Mutating a minibinder against an acyl carrier protein

The target was an acyl carrier protein from Actinomycetes.

Target sequence: MPENTDTLTIEQIRDWFTERVAFYLERPQSEVDPDAKLVEIGLDSVYALTICGDIEDHFGFDVEPTVTWDHPTVNAMARYLHTEITAGR

Starting minibinder: PREEILRLIESFEREIDKLIRSRGLPYLRELARRFFADIAEEVRRNERITREQVERIFRYLLRYIRRRA

A model of the two together, with the target as the first chain:
Amino acid sequence: MPENTDTLTIEQIRDWFTERVAFYLERPQSEVDPDAKLVEIGLDSVYALTICGDIEDHFGFDVEPTVTWDHPTVNAMARYLHTEITAGR
Amino acid sequence: PREEILRLIESFEREIDKLIRSRGLPYLRELARRFFADIAEEVRRNERITREQVERIFRYLLRYIRRRA
């Protein structure tokens, strides 16, 4: 069975994360600007913490509860997650 | 349902604080306080937030703190 995390690309992570953000904000994915600060487009603390759980559930990777502060855009988060996941975390 | 969710948040905050103290992680107490204050405020503002979502956050925070000892 091919493991998605072994061949996962930054774009696949970005698309997944964009879908999660869009879902919580109740917006189309096309309206999520990948360079906009998540807090400025309306991602509140509840959804940010929920997404931390989603990341752990989906990728099996443990994230800090402050991760959206440290990587505050879709693009920044995708780069961070790609680095961590491909390092085997 | 909102009142019940807010009471649940208070109960979860007490459980998290107890775990933080028992694990000797006092630097996490202020962070946890901020998260639970924010969660409660959002529950008051946003009728879409469900009990299940708050429970998921609680389970995530439990896992996070358990790893920090």

None of these binders was made or assayed; structures and outcomes alike were computed.

1. Changing Ile57 to Val, in the binder's third helix, was predicted to stabilize the complex. Valine lay against the target's Val46 and Leu49 just as isoleucine had, so the contacts alone did not explain the gain. Perhaps the smaller side chain fitted this hydrophobic patch more comfortably. The mutant became the template for further mutations.

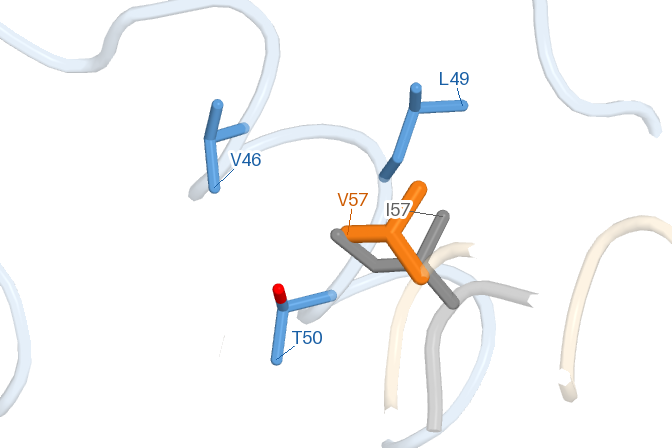
Ile57 to Val, with the old side chain in gray, the new one in orange and target Val46, Leu49 and Thr50 in blue. In every panel, a dashed line is a polar contact in that particular model; some don't hold up in repeat predictions, and the text doesn't count them.

2. A mutant combining Arg48 to Leu, Gln53 to Trp, Tyr60 to Val and Arg63 to Lys came out far behind in the prediction and could not be placed reliably on the target. In the template, loop residue Arg48 paired with target Glu26. On helix 3, Arg63 paired with target Glu56 and Asp57, while Tyr60 covered target Cys52, Gly53 and Pro65 and hydrogen-bonded to the backbone of target Val63. Losing a charge and that ring may have mattered, but no mutation could be singled out.

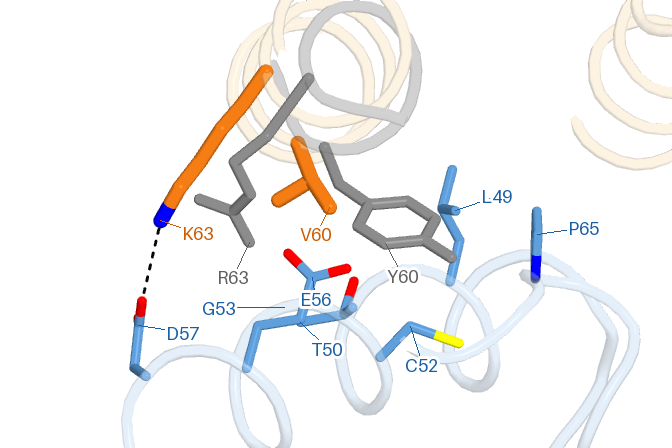
Tyr60 to Val and Arg63 to Lys, near target Cys52, Gly53, Glu56, Asp57 and Pro65.

3. Asp38 to Met, in helix 2, was predicted to be damaging. Aspartate had only grazed target Ser45, whereas methionine rested against both Ser45 and Trp69. Binder Leu31, however, lost its own contact with that tryptophan, suggesting that the new interaction displaced a more useful one.

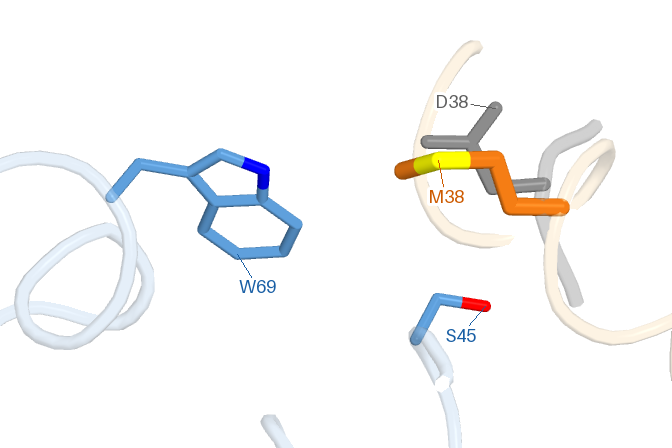
Asp38 to Met, beside target Ser45 and Trp69.

4. Shortening Leu31 to Val, also in helix 2, was predicted to destabilize the complex severely. Leucine had reached target Thr66 and Trp69, but valine made no lasting contact, and binder Arg48 lost its hydrogen bond to the backbone of target Tyr24. Hydrophobicity apparently counted for little here without sufficient reach.

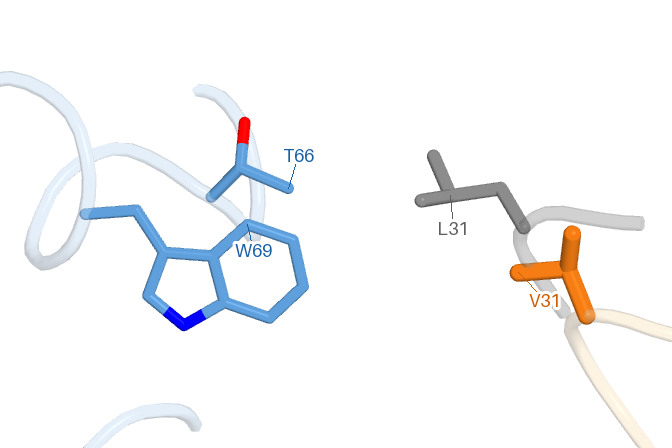
Leu31 to Val, with target Thr66 and Trp69.

5. With Phe35 to Met in helix 2 and Arg48 to Val in the following loop, the mutant came out behind in the prediction. Methionine kept target Leu49 and Pro65 but lost Trp69. Valine, unable to make polar interactions with its side chain, gave up the salt bridge to target Glu26 and the hydrogen bonds to target Tyr24 and Tyr47. Either loss could have been responsible.

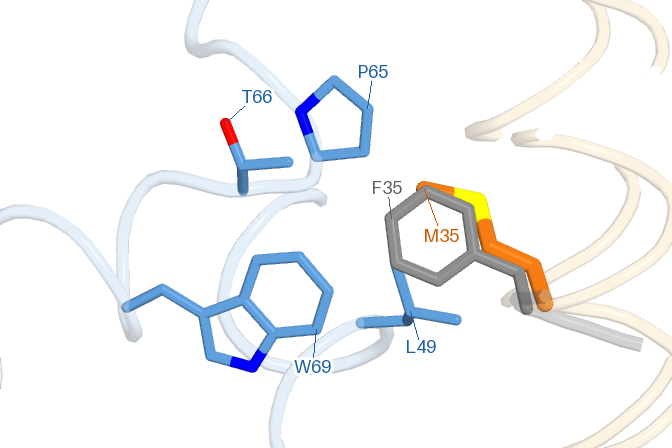
Phe35 to Met, among target Leu49, Pro65, Thr66 and Trp69.

6. Ile39 to Val, in helix 2, was predicted to destabilize the complex. Isoleucine had spanned target Val46 and Leu49, while valine reached only Val46. In this template, removing a methyl group probably left the hydrophobic patch less well covered.

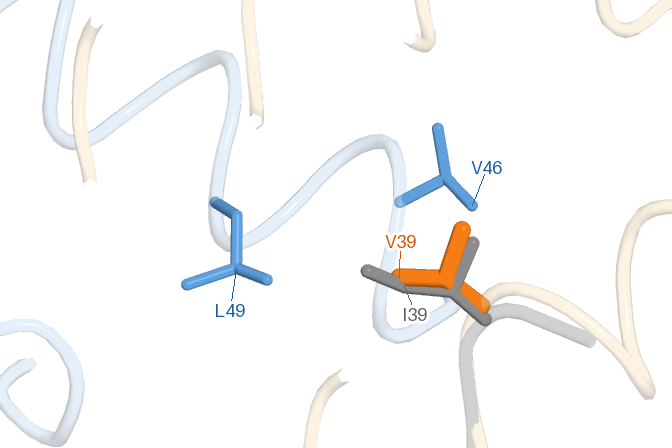
Ile39 to Val, facing target Val46 and Leu49.

7. Together, Leu31 to His, Glu42 to Lys, Arg56 to Lys and Tyr64 to Gly were predicted to be highly damaging, and no trustworthy binding arrangement emerged. Lys42 might have relieved repulsion from target Asp44. But histidine put a polar ring where leucine had met target Trp69, and glycine, a poor helix former, removed the side chain that had engaged target Glu64 and Pro65. Their separate effects remained unknown.

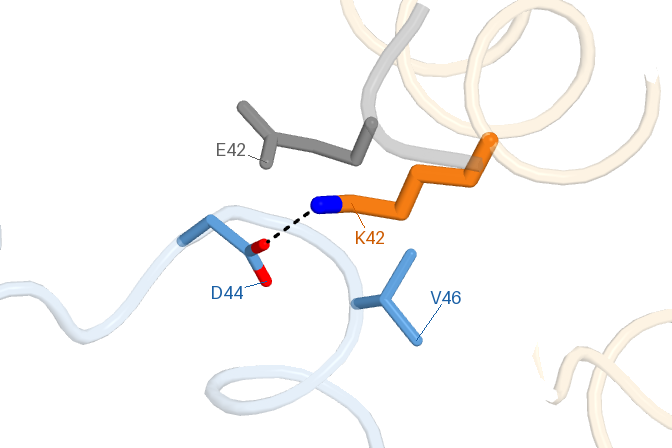
Glu42 to Lys, near target Asp44 and Val46.

8. The loop mutation Ile49 to Ser came out behind in the prediction. The small polar side chain lost isoleucine's contact with target Val46. Although binder Leu31 picked up target Pro65, binder Phe35 let go of Pro65 and Trp69, and binder Ile39 lost Val46. Ile49 therefore seemed to help seat helix 2 as well.

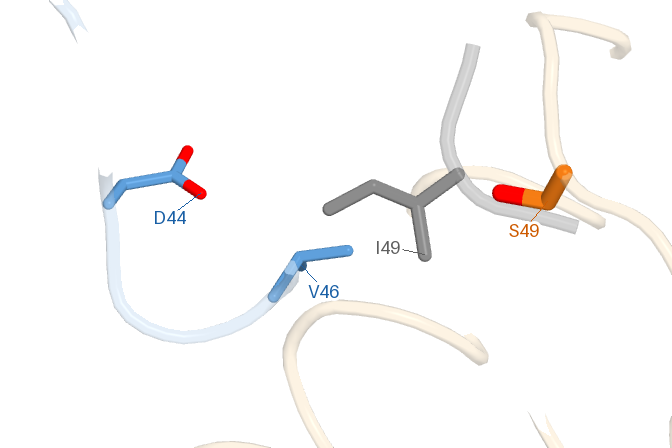
Ile49 to Ser, with target Asp44 and Val46.

9. Ala37 to Ser, in helix 2, was predicted to be tolerated, with essentially no change. Neither side chain made a persistent contact with the target, which probably explained the indifference. The template kept alanine.

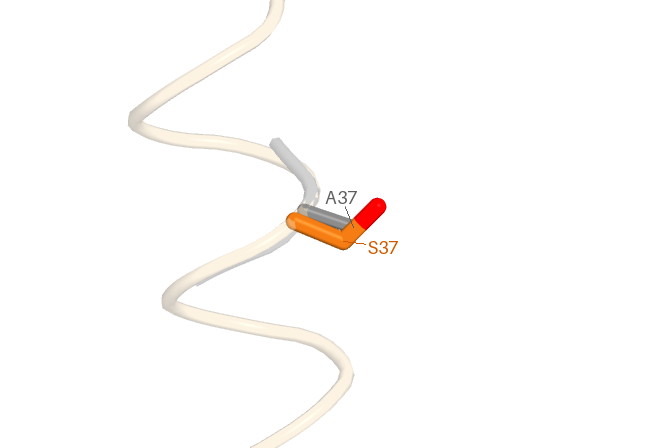
Ala37 to Ser, with no target residue close enough to draw.

10. Replacing Gln53 with Phe, Arg56 with Phe, Arg63 with Leu and Arg67 with Ala put the mutant far behind in the prediction, with its position on the target uncertain. These helix 3 arginines had formed salt bridges along an acidic strip of the target: Asp54, Glu56, Asp57 and Asp62. Nonpolar replacements could offer those carboxylates no countercharge, a likely cause, although Phe53 may also have contributed.

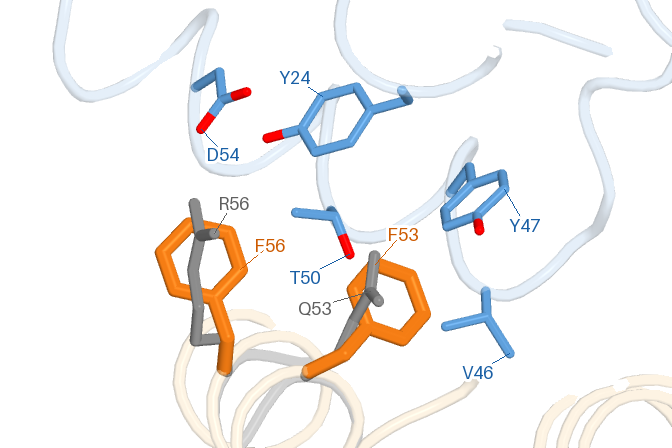
Arg56 to Phe and Gln53 to Phe, laid onto the template's pose beside target Tyr24, Val46, Tyr47, Thr50 and Asp54.

11. Pairing Ala37 to Ser with Glu42 to Ala, both in helix 2, was predicted to be advantageous. Glu42 had held a negative charge close to target Asp44. Alanine kept the contact without the charge, and binder Asn46 gained a hydrogen bond to that aspartate. Since Ser37 alone had made no difference, Ala42 probably supplied the benefit by removing repulsion. Both mutations entered the template.

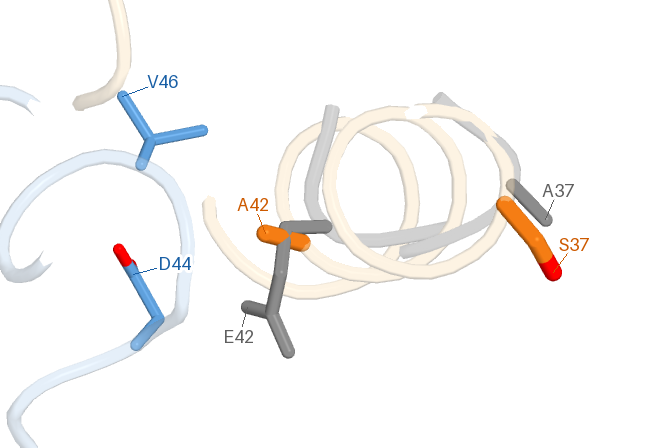
Glu42 to Ala and Ala37 to Ser, with target Asp44 and Val46.

12. The combination of Phe35 to Leu, Asp38 to Met, Arg56 to Lys and Arg68 to His was predicted to destabilize the complex. Leu35 kept phenylalanine's partners, and Lys56 preserved the salt bridge to target Asp54. However, Met38 again reached target Trp69 while binder Leu31 lost it, along with target Thr66. Near the binder's C terminus, His68 also gave up the salt bridge to target Glu64. These losses were the likelier causes.

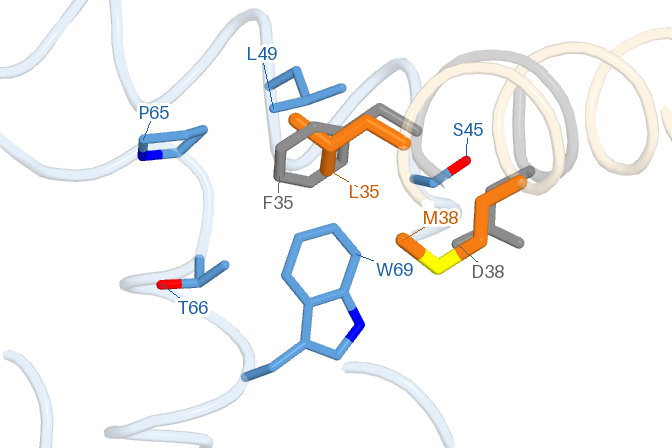
Phe35 to Leu and Asp38 to Met, among target Ser45, Leu49, Pro65, Thr66 and Trp69.

13. Asp17 to Glu with Gln53 to His came out about level in the prediction. Position 17, in helix 1, had no lasting target contact either way. On helix 3, histidine exchanged glutamine's glancing contacts with target Val46, Tyr47 and Thr50 for closer packing against Tyr47, apparently an even trade. Neither mutation was kept.

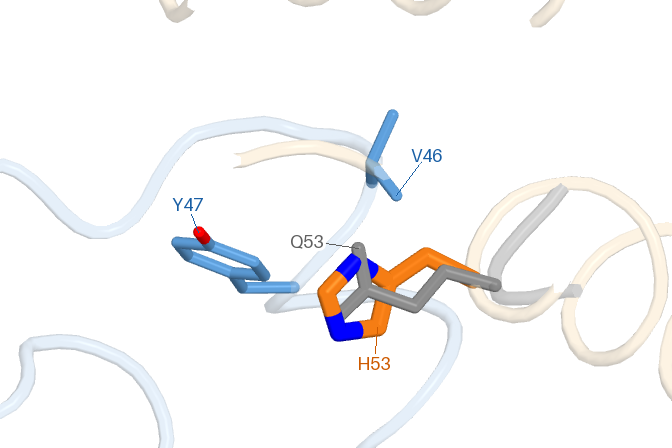
Gln53 to His, beside target Val46 and Tyr47.

14. Asp38 to Met together with Gln53 to His was predicted to be damaging. His53 again lay against target Tyr47. Met38 met target Trp69 and gained a backbone hydrogen bond with target Ser45, but binder Leu31 lost target Thr66 and Trp69. Given the earlier behavior of each mutation, methionine was the more likely cause.

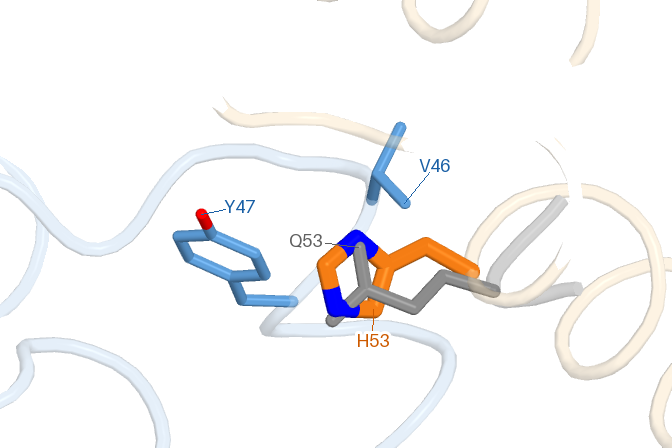
Gln53 to His in this mutant, with target Val46 and Tyr47.

15. A mutant carrying Arg23 to Lys, Glu30 to Gly, Phe35 to Leu and Ile39 to Val came out ahead in the prediction and became the template. The contacts did not explain why. Binder positions 23 and 30, in helices 1 and 2, made no persistent target contact. Leu35 retained target Leu49, Pro65 and Trp69, and Val39 lost Leu49 as it had before. Because Val39 alone had been unfavorable in an earlier template, either its effect depended on its surroundings or the other mutations outweighed it.

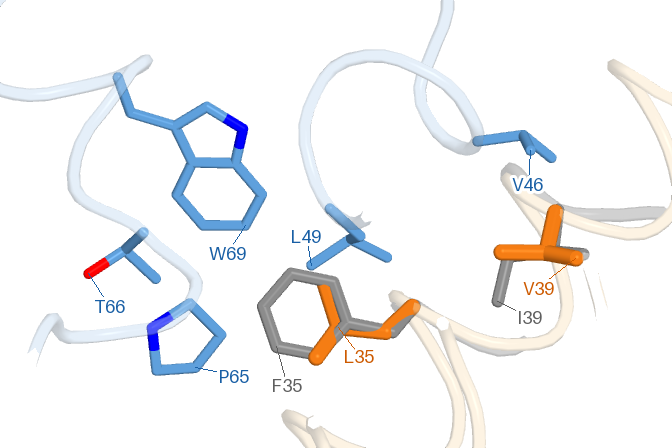
Phe35 to Leu and Ile39 to Val, facing target Val46, Leu49, Pro65, Thr66 and Trp69.

16. On the new template, Asp38 to Met plus Arg68 to His was predicted to destabilize the complex. Methionine settled against target Ser45 and Trp69, while binder Leu31 and Arg34 both lost the tryptophan. Histidine, shorter than arginine and mostly uncharged, no longer engaged target Glu64. A new contact between binder Arg56 and target Thr50 evidently did not compensate.

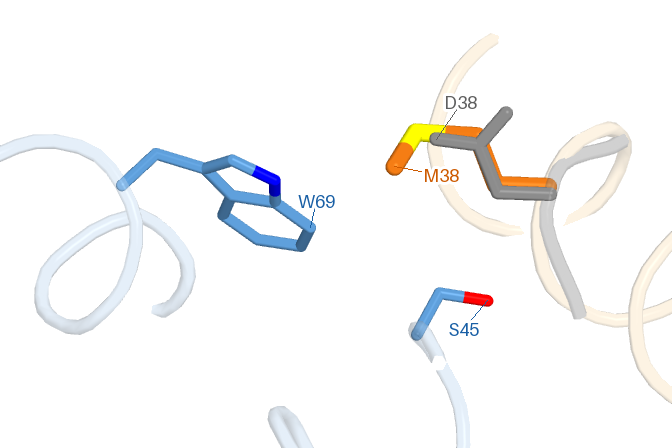
Asp38 to Met, with target Ser45 and Trp69.

17. Asp38 to Tyr and Tyr64 to Met left the mutant behind in the prediction. Like methionine before it, Tyr38 reached target Trp69 as binder Leu31 and Arg34 lost it. On helix 3, Met64 kept target Pro65 but lacked the hydroxyl that had hydrogen-bonded to target Glu64. Either change could have outweighed the extra packing gained by binder Arg56 and Arg63.

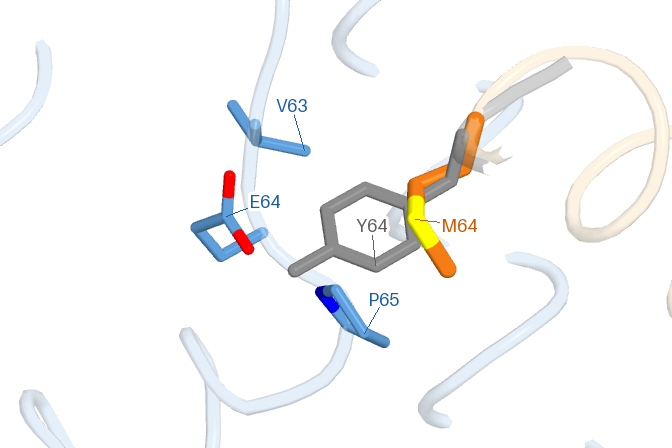
Tyr64 to Met, beside target Val63, Glu64 and Pro65.

18. Combining Glu15 to Ala, Asp38 to Met, Asn46 to Asp and Gln53 to His was predicted to be damaging. Ala15 stayed clear of the target, His53 met target Tyr47, and Met38 again took over target Trp69. In the loop, Asn46 had hydrogen-bonded to target Asp44 and Tyr47; aspartate lost those bonds and brought a negative charge back beside Asp44. Binder Arg48 also traded its salt bridge with target Glu26 for a backbone hydrogen bond to target Leu25. Both repulsion and crowding may have contributed.

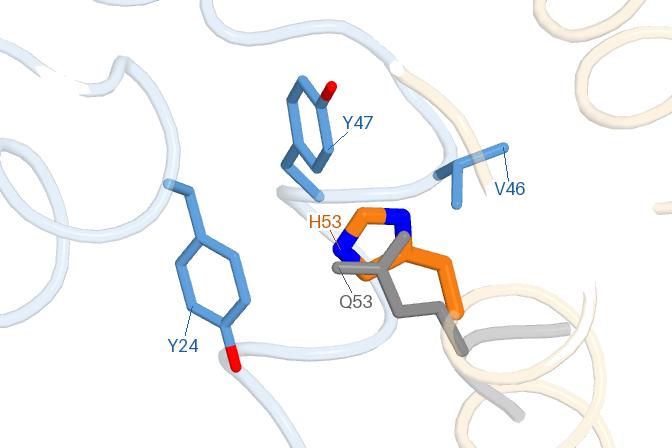
Gln53 to His, near target Tyr24, Val46 and Tyr47.

The best design was mutant 15, which came out far ahead of the starting binder in the prediction and had a confidently modelled interface. It carried Arg23 to Lys, Glu30 to Gly, Phe35 to Leu, Ala37 to Ser, Ile39 to Val, Glu42 to Ala and Ile57 to Val.

Final sequence: PREEILRLIESFEREIDKLIRSKGLPYLRGLARRLFSDVAEAVRRNERITREQVERVFRYLLRYIRRRA

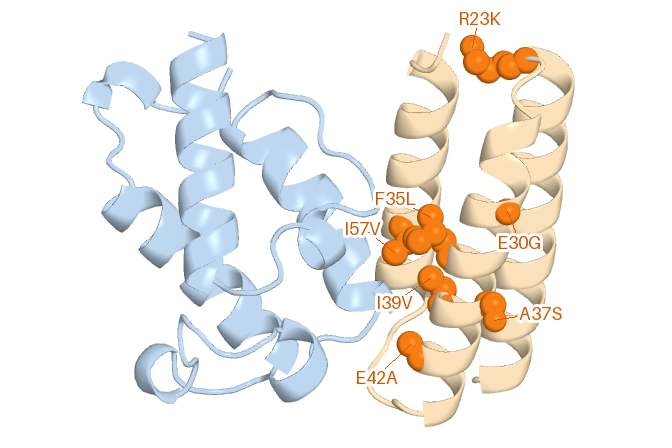
The final complex, with the target in pale blue, the binder in pale orange and side chains that differ from the start as orange spheres.

Against this target, the predictions favored a hydrophobic center built from side chains of suitable size. Binder Leu31 had the reach for target Trp69, Leu35 spanned target Leu49, Pro65 and Trp69, and binder Val39, Ile49 and Val57 surrounded target Val46. Around that center, the best design kept Tyr60 and Tyr64 for combined packing and hydrogen bonding, and arginines at 48, 56, 63, 67 and 68 opposite the target's acids, although these positions were only mutated in combinations. Beside target Asp44, the predictions preferred neutral binder residues: a small one at 42 and a hydrogen-bond donor at 46. They disfavored negative charge there, bulky side chains at 38, shorter ones at 31 or 49, and wholesale replacement of the polar face of helix 3 with nonpolar residues.